The target was an SCP2 domain-containing protein from Alphaproteobacteria: MKFIKNIKKSVNSKTELVNKGKWVTLKFVLGVNEKDFIFTINSGKIVSIEKRKVDTDTGLFKISASLNSWQKHWLHMPPRDFHDLFAMLSKKIVKIEGNILPLMQNLQYFKDIIASIRNDKVND

The starting design was a 64-residue minibinder: MKEKYRIALQIIDQNGFSPEVKKALIRYLETGKSDEVIEFLKTNNASDKEKGVMELFIRLLKQN

In silico complex, binder last:
Amino acid sequence: MKFIKNIKKSVNSKTELVNKGKWVTLKFVLGVNEKDFIFTINSGKIVSIEKRKVDTDTGLFKISASLNSWQKHWLHMPPRDFHDLFAMLSKKIVKIEGNILPLMQNLQYFKDIIASIRNDKVND
Amino acid sequence: MKEKYRIALQIIDQNGFSPEVKKALIRYLETGKSDEVIEFLKTNNASDKEKGVMELFIRLLKQN
Repeated sequence: MKFIKNIKKSVNSKTELVNKGKWVTLKFVLGVNEKDFIFTINSGKIVSIEKRKVDTDTGLFKISASLNSWQKHWLHMPPRDFHDLFAMLSKKIVKIEGNILPLMQNLQYFKDIIASIRNDKVND
Repeated sequence: MKEKYRIALQIIDQNGFSPEVKKALIRYLETGKSDEVIEFLKTNNASDKEKGVMELFIRLLKQN
């Protein structure tokens, strides 16, 4: 799905969102079904999003779910269990693994960048 | 470590938890007794968002 690549454009065009993550310089992995996408972030700006090709190319943590689940999350009005990343974690719809300290320090930033392509962006 | 404790308090404060959930998380941070947090989740109907963040919070403290 092209939604993954559109996240870079959406996030980087929003000065307030980039500034919210100004202390975030890291790589993390977004998993969509069996495919892994490595996000490289520098001071809140997404530098690149690349499909993972080798096991040694990785990030500090990985957030993964099915494509169907991500599509529901990105709807204008997501279903009850799909609206919030951490509600999805509680319901085992999303799996989070790895070094979660930077995620916990920047929870709202990561929620906002993942949800950035949702049609109703004002509510993010 | 004071840095980790400070970060944990910031996470508790910044995530929009109810006063009851904040008390339970602070109690867990002070005592290290995960059973008390688990029992709180059962008895106080924490939201799905709160349960997810609590799961990560407990995991974070156990990684260190």

The site was a largely helical surface on which target residues F86, L89, I96, I100, L101 and M104 formed a hydrophobic patch, bordered by charged D81, D84, K91 and K111 and by a loop carrying G98 and N99. The binder approached mainly through helix 4, with L56 in the middle of the patch, and through helix 1. Throughout, positions up to 64 belong to the binder and higher numbers to the target. All structures and binding outcomes described here were computed predictions, not measurements.

The first design combined I11→V, V53→M and E55→Q, and ranked better than the start, becoming the current lead. V11 still met target M104, M53 still met F86, and Q55 stayed peripheral. Q63 gained a hydrogen bond to N99, while L60 lost contact with I100. The longer methionine may have fitted F86 better, but its contribution was not isolated.

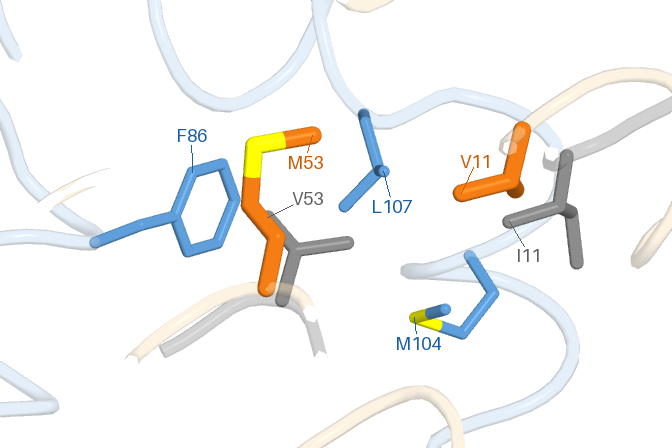
V53→M and I11→V beside target F86, M104 and L107, with old side chains gray, new ones orange and target residues blue. These views use one predicted model apiece and draw its polar contacts as dashes; the text goes by what most predictions agree on, which may be fewer bonds.

With L56→K and R59→M, predicted binding was greatly reduced, and the binder could not be placed reliably. L56 had lain among F86, L89, I96, I100 and M104, while R59 had hydrogen-bonded to the I96 backbone. The cost of burying a charged lysine in such nonpolar surroundings was a likely cause.

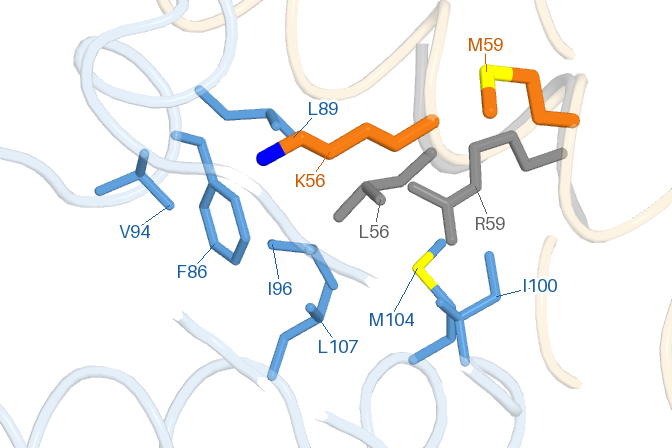
L56→K and R59→M overlaid on the earlier pose, near target F86, L89, I96, I100 and M104.

The pair I7→M and G52→A ranked far worse and left the binding mode uncertain. I7 had rested against L101 and Q105, and G52 had skimmed F86, L89 and S90. Glycine lets a helix approach closely, so even an added methyl group may have interfered.

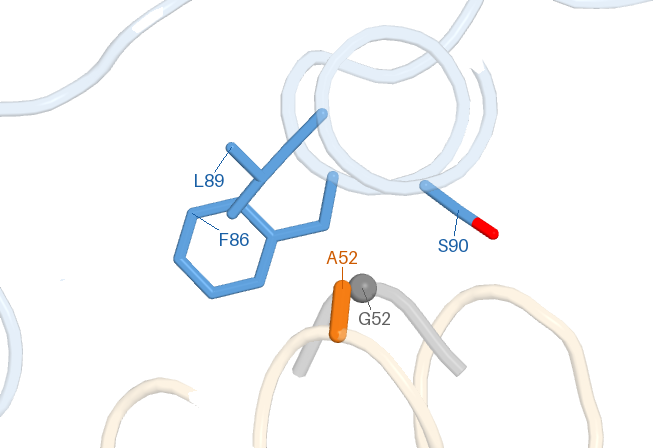
G52→A facing target F86, L89 and S90.

The replacements K49→E and G52→Y were predicted to diminish binding sharply, and no dependable complex emerged. K49 had lain against acidic D84, which could repel a glutamate, and tyrosine probably needed more room than position 52 offered.

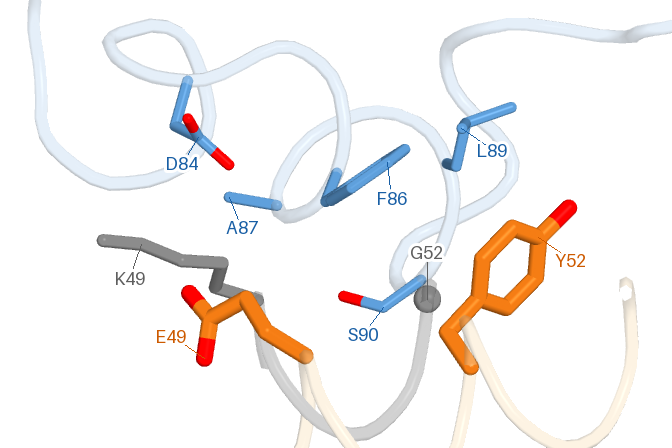
K49→E and G52→Y near target D84, F86, A87, L89 and S90.

For I7→T with L56→M, predicted affinity was higher, and both were carried forward. T7 kept L101 and Q105 and added M104, while nearby E3 now touched L101 and hydrogen-bonded to Q105. M56 retained the leucine's partners. The smaller threonine may have let helix 1 settle closer, with flexible methionine adapting to the patch.

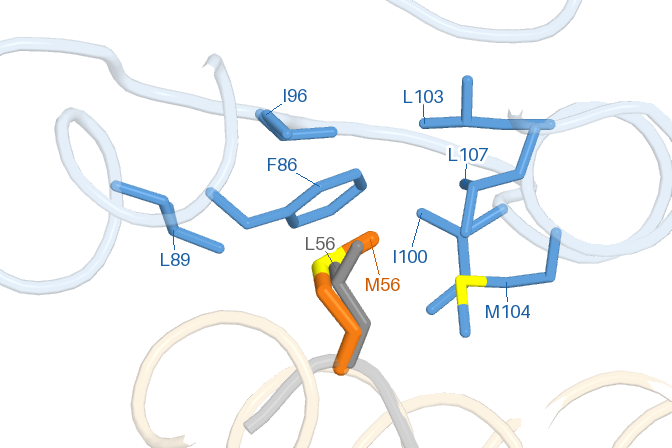
L56→M among target F86, L89, I96, I100, L103, M104 and L107.

A design carrying E3→Y and L60→F ranked far below the current lead. Y3 lost both the L101 contact and the bond to Q105. F60 reached I100 as well as L101, and Q63 switched its hydrogen bond from N99 to the G98 backbone. Either the loosened helix 1 or the bulkier ring at 60 could have been responsible.

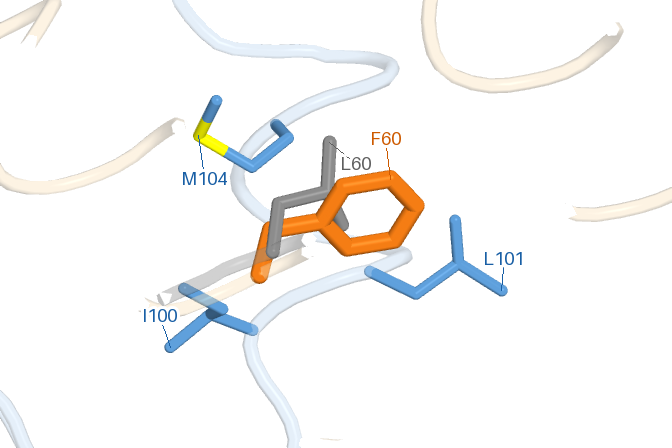
L60→F beside target I100, L101 and M104.

Together, K4→H, K49→F, F57→V and R59→M were predicted to boost binding, and this design became the current lead. H4 settled against L101, and position 49 exchanged D84 for F86, pairing two aromatic side chains. V57 only grazed M104, while M59 kept I100 but gave up the bond to I96. Elsewhere, V11 reached L107, M56 reached L103, and Q63 bonded to the G98 backbone instead of N99. Broader hydrophobic coverage plausibly explained the gain. The presence of R59→M here also pointed to L56→K as the earlier liability.

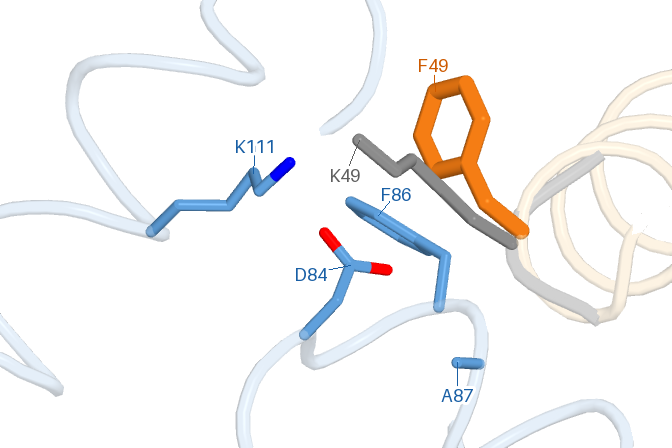
K49→F near target D84, F86, A87 and K111.

After Y5→Q and M54→Q, predicted affinity was much lower. Neither position touched the target consistently before or after, so the contacts offered no explanation. The original side chains may have supported the binder's own fold.

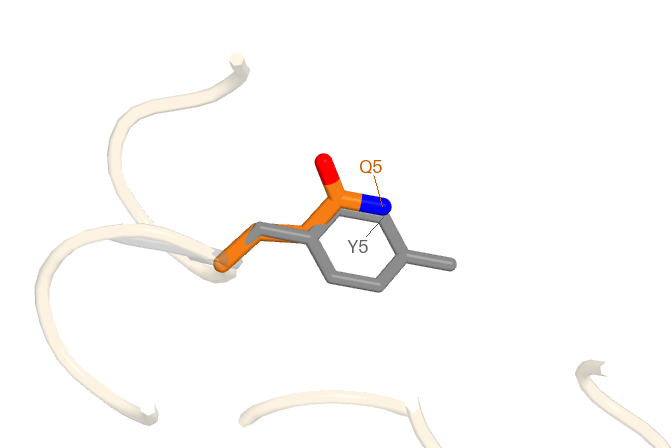
Y5→Q, with no target residue close enough to show.

Combining G52→V with V57→I gave a far worse ranking. V52 pressed against F86, L89 and S90, while I57 remained at the fringe of M104. However, V11 lost L107, and D48 drew away from A87 and D81. The branched valine may have wedged the binder outward, making local contact at the expense of the wider fit.

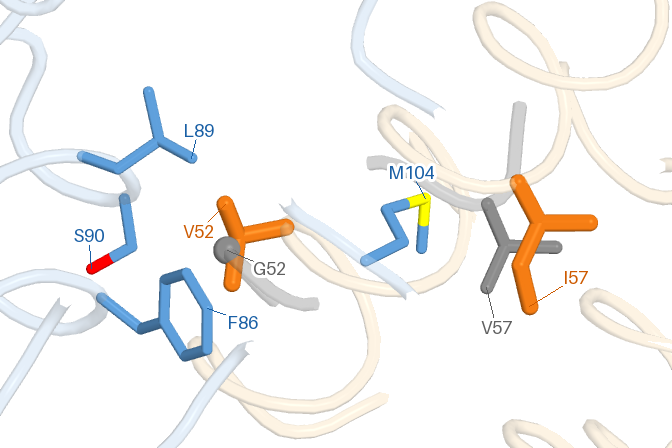
G52→V and V57→I with target F86, L89, S90 and M104.

With E39→A and F40→L, predicted binding was improved, and the current lead took on both. These helix 3 positions made no stable contact with the target in either form, leaving the gain unexplained at the interface. An indirect effect was possible, since alanine and leucine both suit helices.

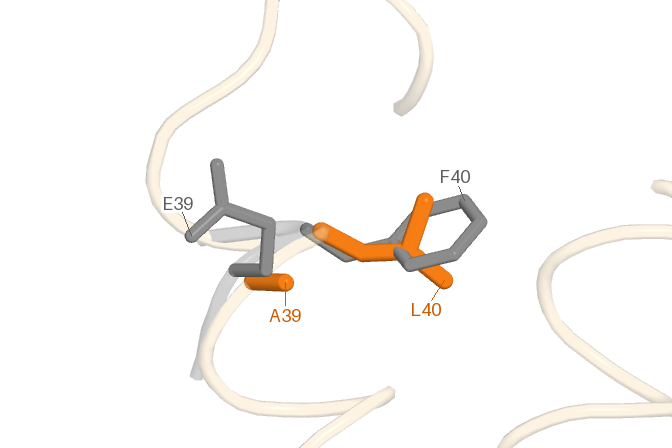
E39→A and F40→L, with no target residue in range.

The next design introduced F49→I, M53→I, Q55→L and M56→I, and ranked worse. I49 met D84 rather than F86, and I53 lost L107. I56 gained L107 but relinquished L89, I96, I100 and L103. Although L55 made closer contact with L89 and S90, the short, branched isoleucines seemed unable to match the reach of the residues they replaced.

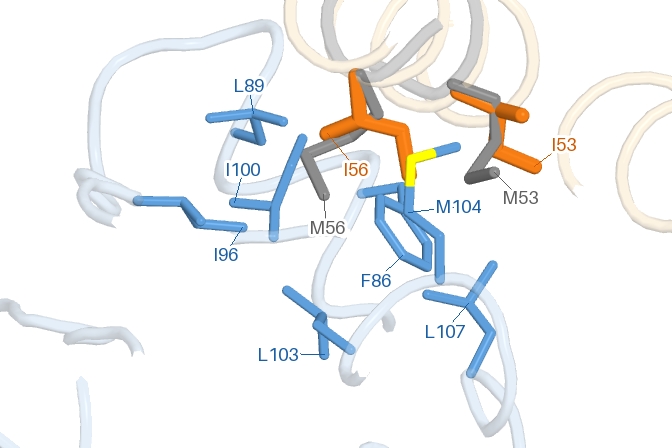
M56→I and M53→I among target F86, L89, I96, I100, L103, M104 and L107.

The set E3→L, G52→N, L60→E and Q63→L lowered predicted affinity severely, with no trustworthy placement of the binder. It removed the side chains that had bonded to Q105 and to the G98 and I100 backbone, and enlarged position 52. It also put a charge where L60 had met nonpolar I100, L101 and M104. Any of these could have contributed.

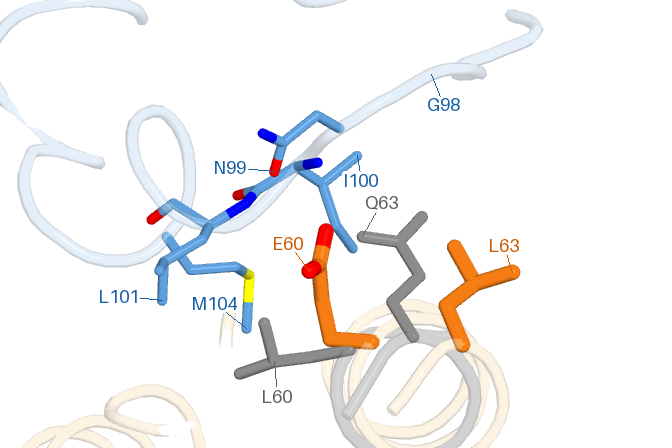
L60→E and Q63→L overlaid on the earlier pose, near target G98, N99, I100, L101 and M104.

When N15→R, K51→H and M53→F were made together, the design ranked far worse and its orientation was unresolved. N15 and K51 had only brushed L107 and S90, respectively, whereas M53 had leaned on F86 and L107. A rigid ring may not have fitted where methionine could bend.

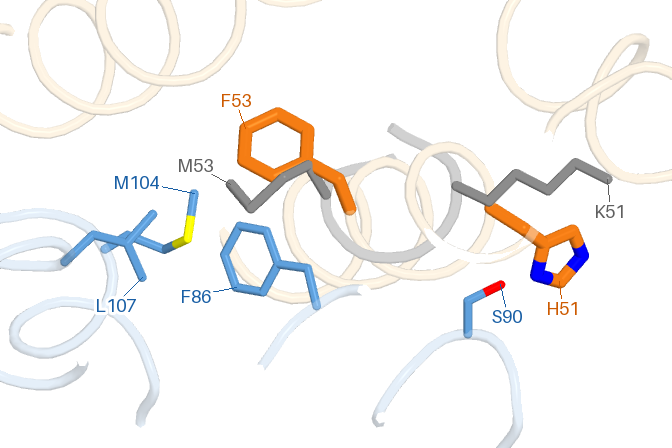
M53→F and K51→H beside target F86, S90, M104 and L107.

E3→R and F49→Y reduced predicted binding. R3 no longer engaged L101 or Q105, while Y49 kept F86 and added D84. D48 came against K91, and Q63 traded G98 for N99. Since the aromatic contact survived, the loss at position 3 was a reasonable suspect, though the tyrosine hydroxyl could not be excluded.

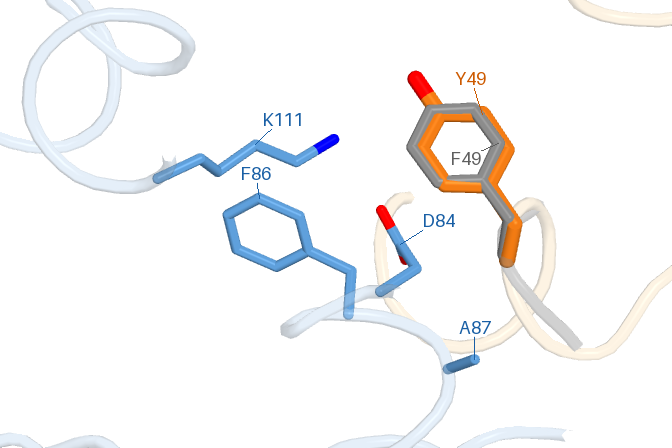
F49→Y near target D84, F86, A87 and K111.

For V57→F with L60→I, predicted affinity fell steeply, and no reliable arrangement was found. V57 had scarcely reached M104, whereas L60 had covered I100, L101 and M104. Earlier leads had tolerated F57, which cast suspicion on I60: although equally hydrophobic, isoleucine branches closer to the backbone than leucine.

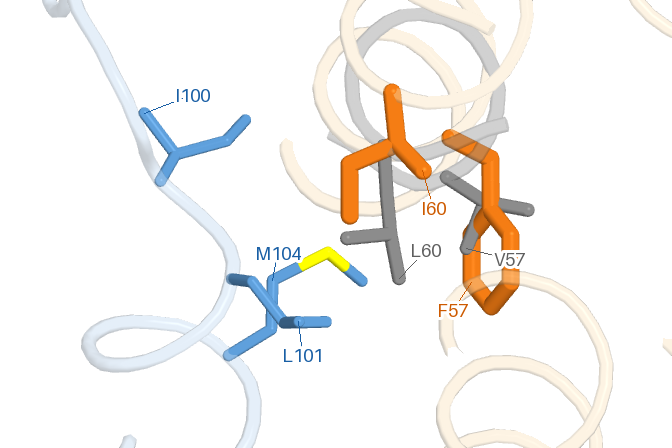
L60→I and V57→F facing target I100, L101 and M104.

A design with E3→D, D48→Y and F49→I ranked below the current lead. The shorter D3 lost the Q105 bond and hardly reached L101. Y48 relieved the like-charge pairing with D81 and lay against A87, S90 and K91, but the backbone hydrogen bond to S90 disappeared. I49 left F86 for H83 and D84. These losses apparently outweighed any electrostatic benefit.

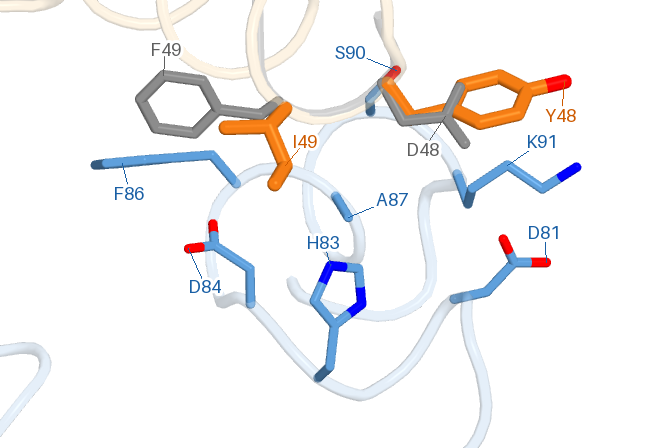
D48→Y and F49→I near target D81, H83, D84, F86, A87, S90 and K91.

R27→K and L41→I left predicted binding essentially unchanged, and the current lead was retained. Both were conservative replacements, in helices 2 and 3, and neither position engaged the target steadily before or after.

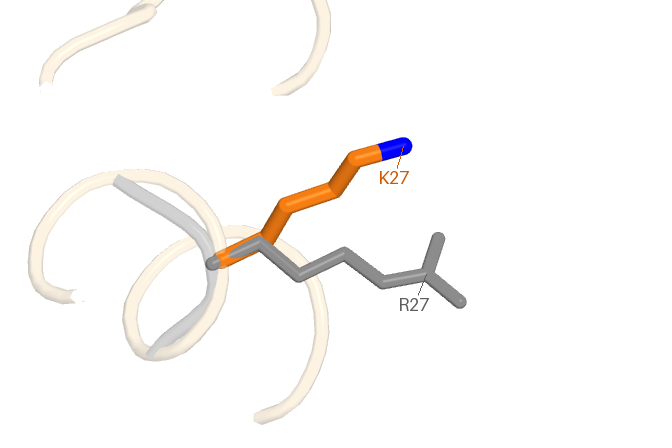
R27→K, with no target residue near enough to draw.

The combination of V11→A, N15→D, F49→W and L60→I was predicted to diminish binding greatly, and yielded no credible complex. Alanine probably fell short of M104 and L107, which V11 had touched, while D15 brought a charge near L107 and tryptophan enlarged the partner of F86. L60→I again accompanied a large loss, without being isolated.

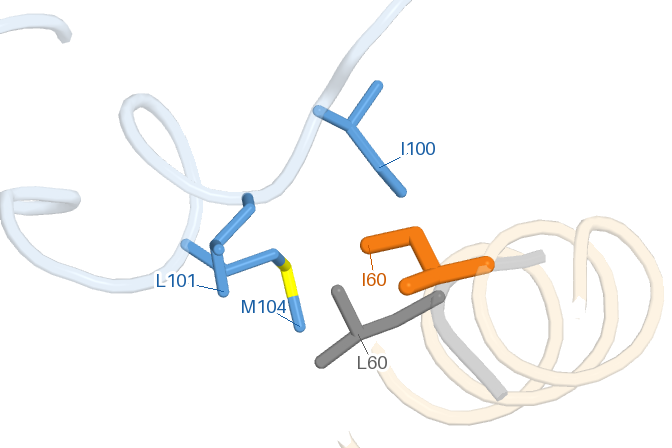
L60→I overlaid on the earlier pose, beside target I100, L101 and M104.

With E3→L and Q63→M, the design ranked far worse. L3 kept L101 but could not bond to Q105. M63 rested on N99 without the glutamine's bonds to the G98 and I100 backbone, and L60 lost I100. Nonpolar contact appeared a poor substitute for hydrogen bonds at these edges.

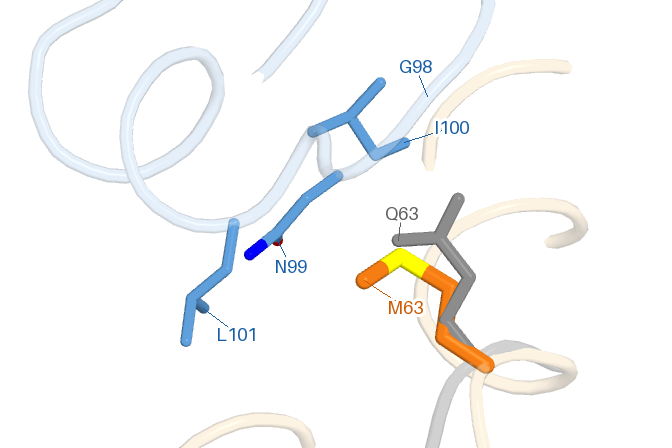
Q63→M beside target G98, N99, I100 and L101.

The best design overall was the lead established by E39→A and F40→L, which also carried K4→H, I7→T, I11→V, K49→F, V53→M, E55→Q, L56→M, F57→V and R59→M. It ranked far better than the start, and its interface was predicted with confidence.

Its sequence was: MKEHYRTALQVIDQNGFSPEVKKALIRYLETGKSDEVIALLKTNNASDFEKGMMQMVIMLLKQN

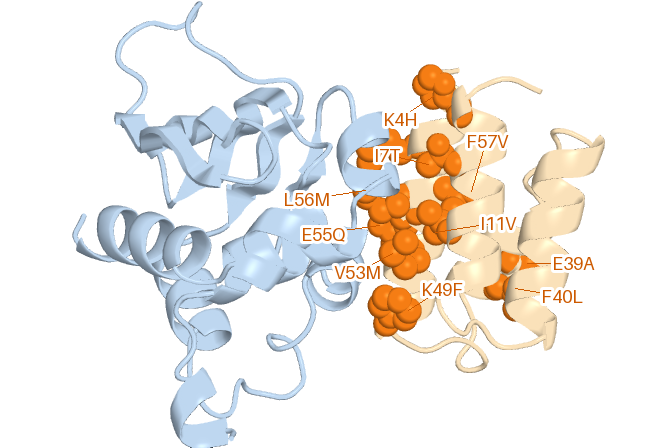
The final complex, with the target pale blue, the binder pale orange and side chains that differ from the start as orange spheres.

Against this target, the predictions favored a hydrophobic face on helix 4: phenylalanine at 49 against F86, flexible methionines at 53 and 56 across the central patch, methionine at 59 against I100, and leucine at 60 against I100, L101 and M104. Helix 1 completed the surface with H4 on L101 and compact T7 and V11 around M104. At the edges, the predictions preferred hydrogen-bonding side chains, with E3 reaching Q105 and Q63 reaching the backbone of G98 and I100. They disfavored designs with a side chain in place of G52, a charge at 56 or 60, isoleucine at 49, 53, 56 or 60, a ring at 53 or 60, or nonpolar residues at 3 and 63. Positions away from the interface also mattered, with Y5 and M54 best retained and A39 and L40 preferred. Because every design changed several residues at once, these preferences applied more securely to the combinations than to any single replacement.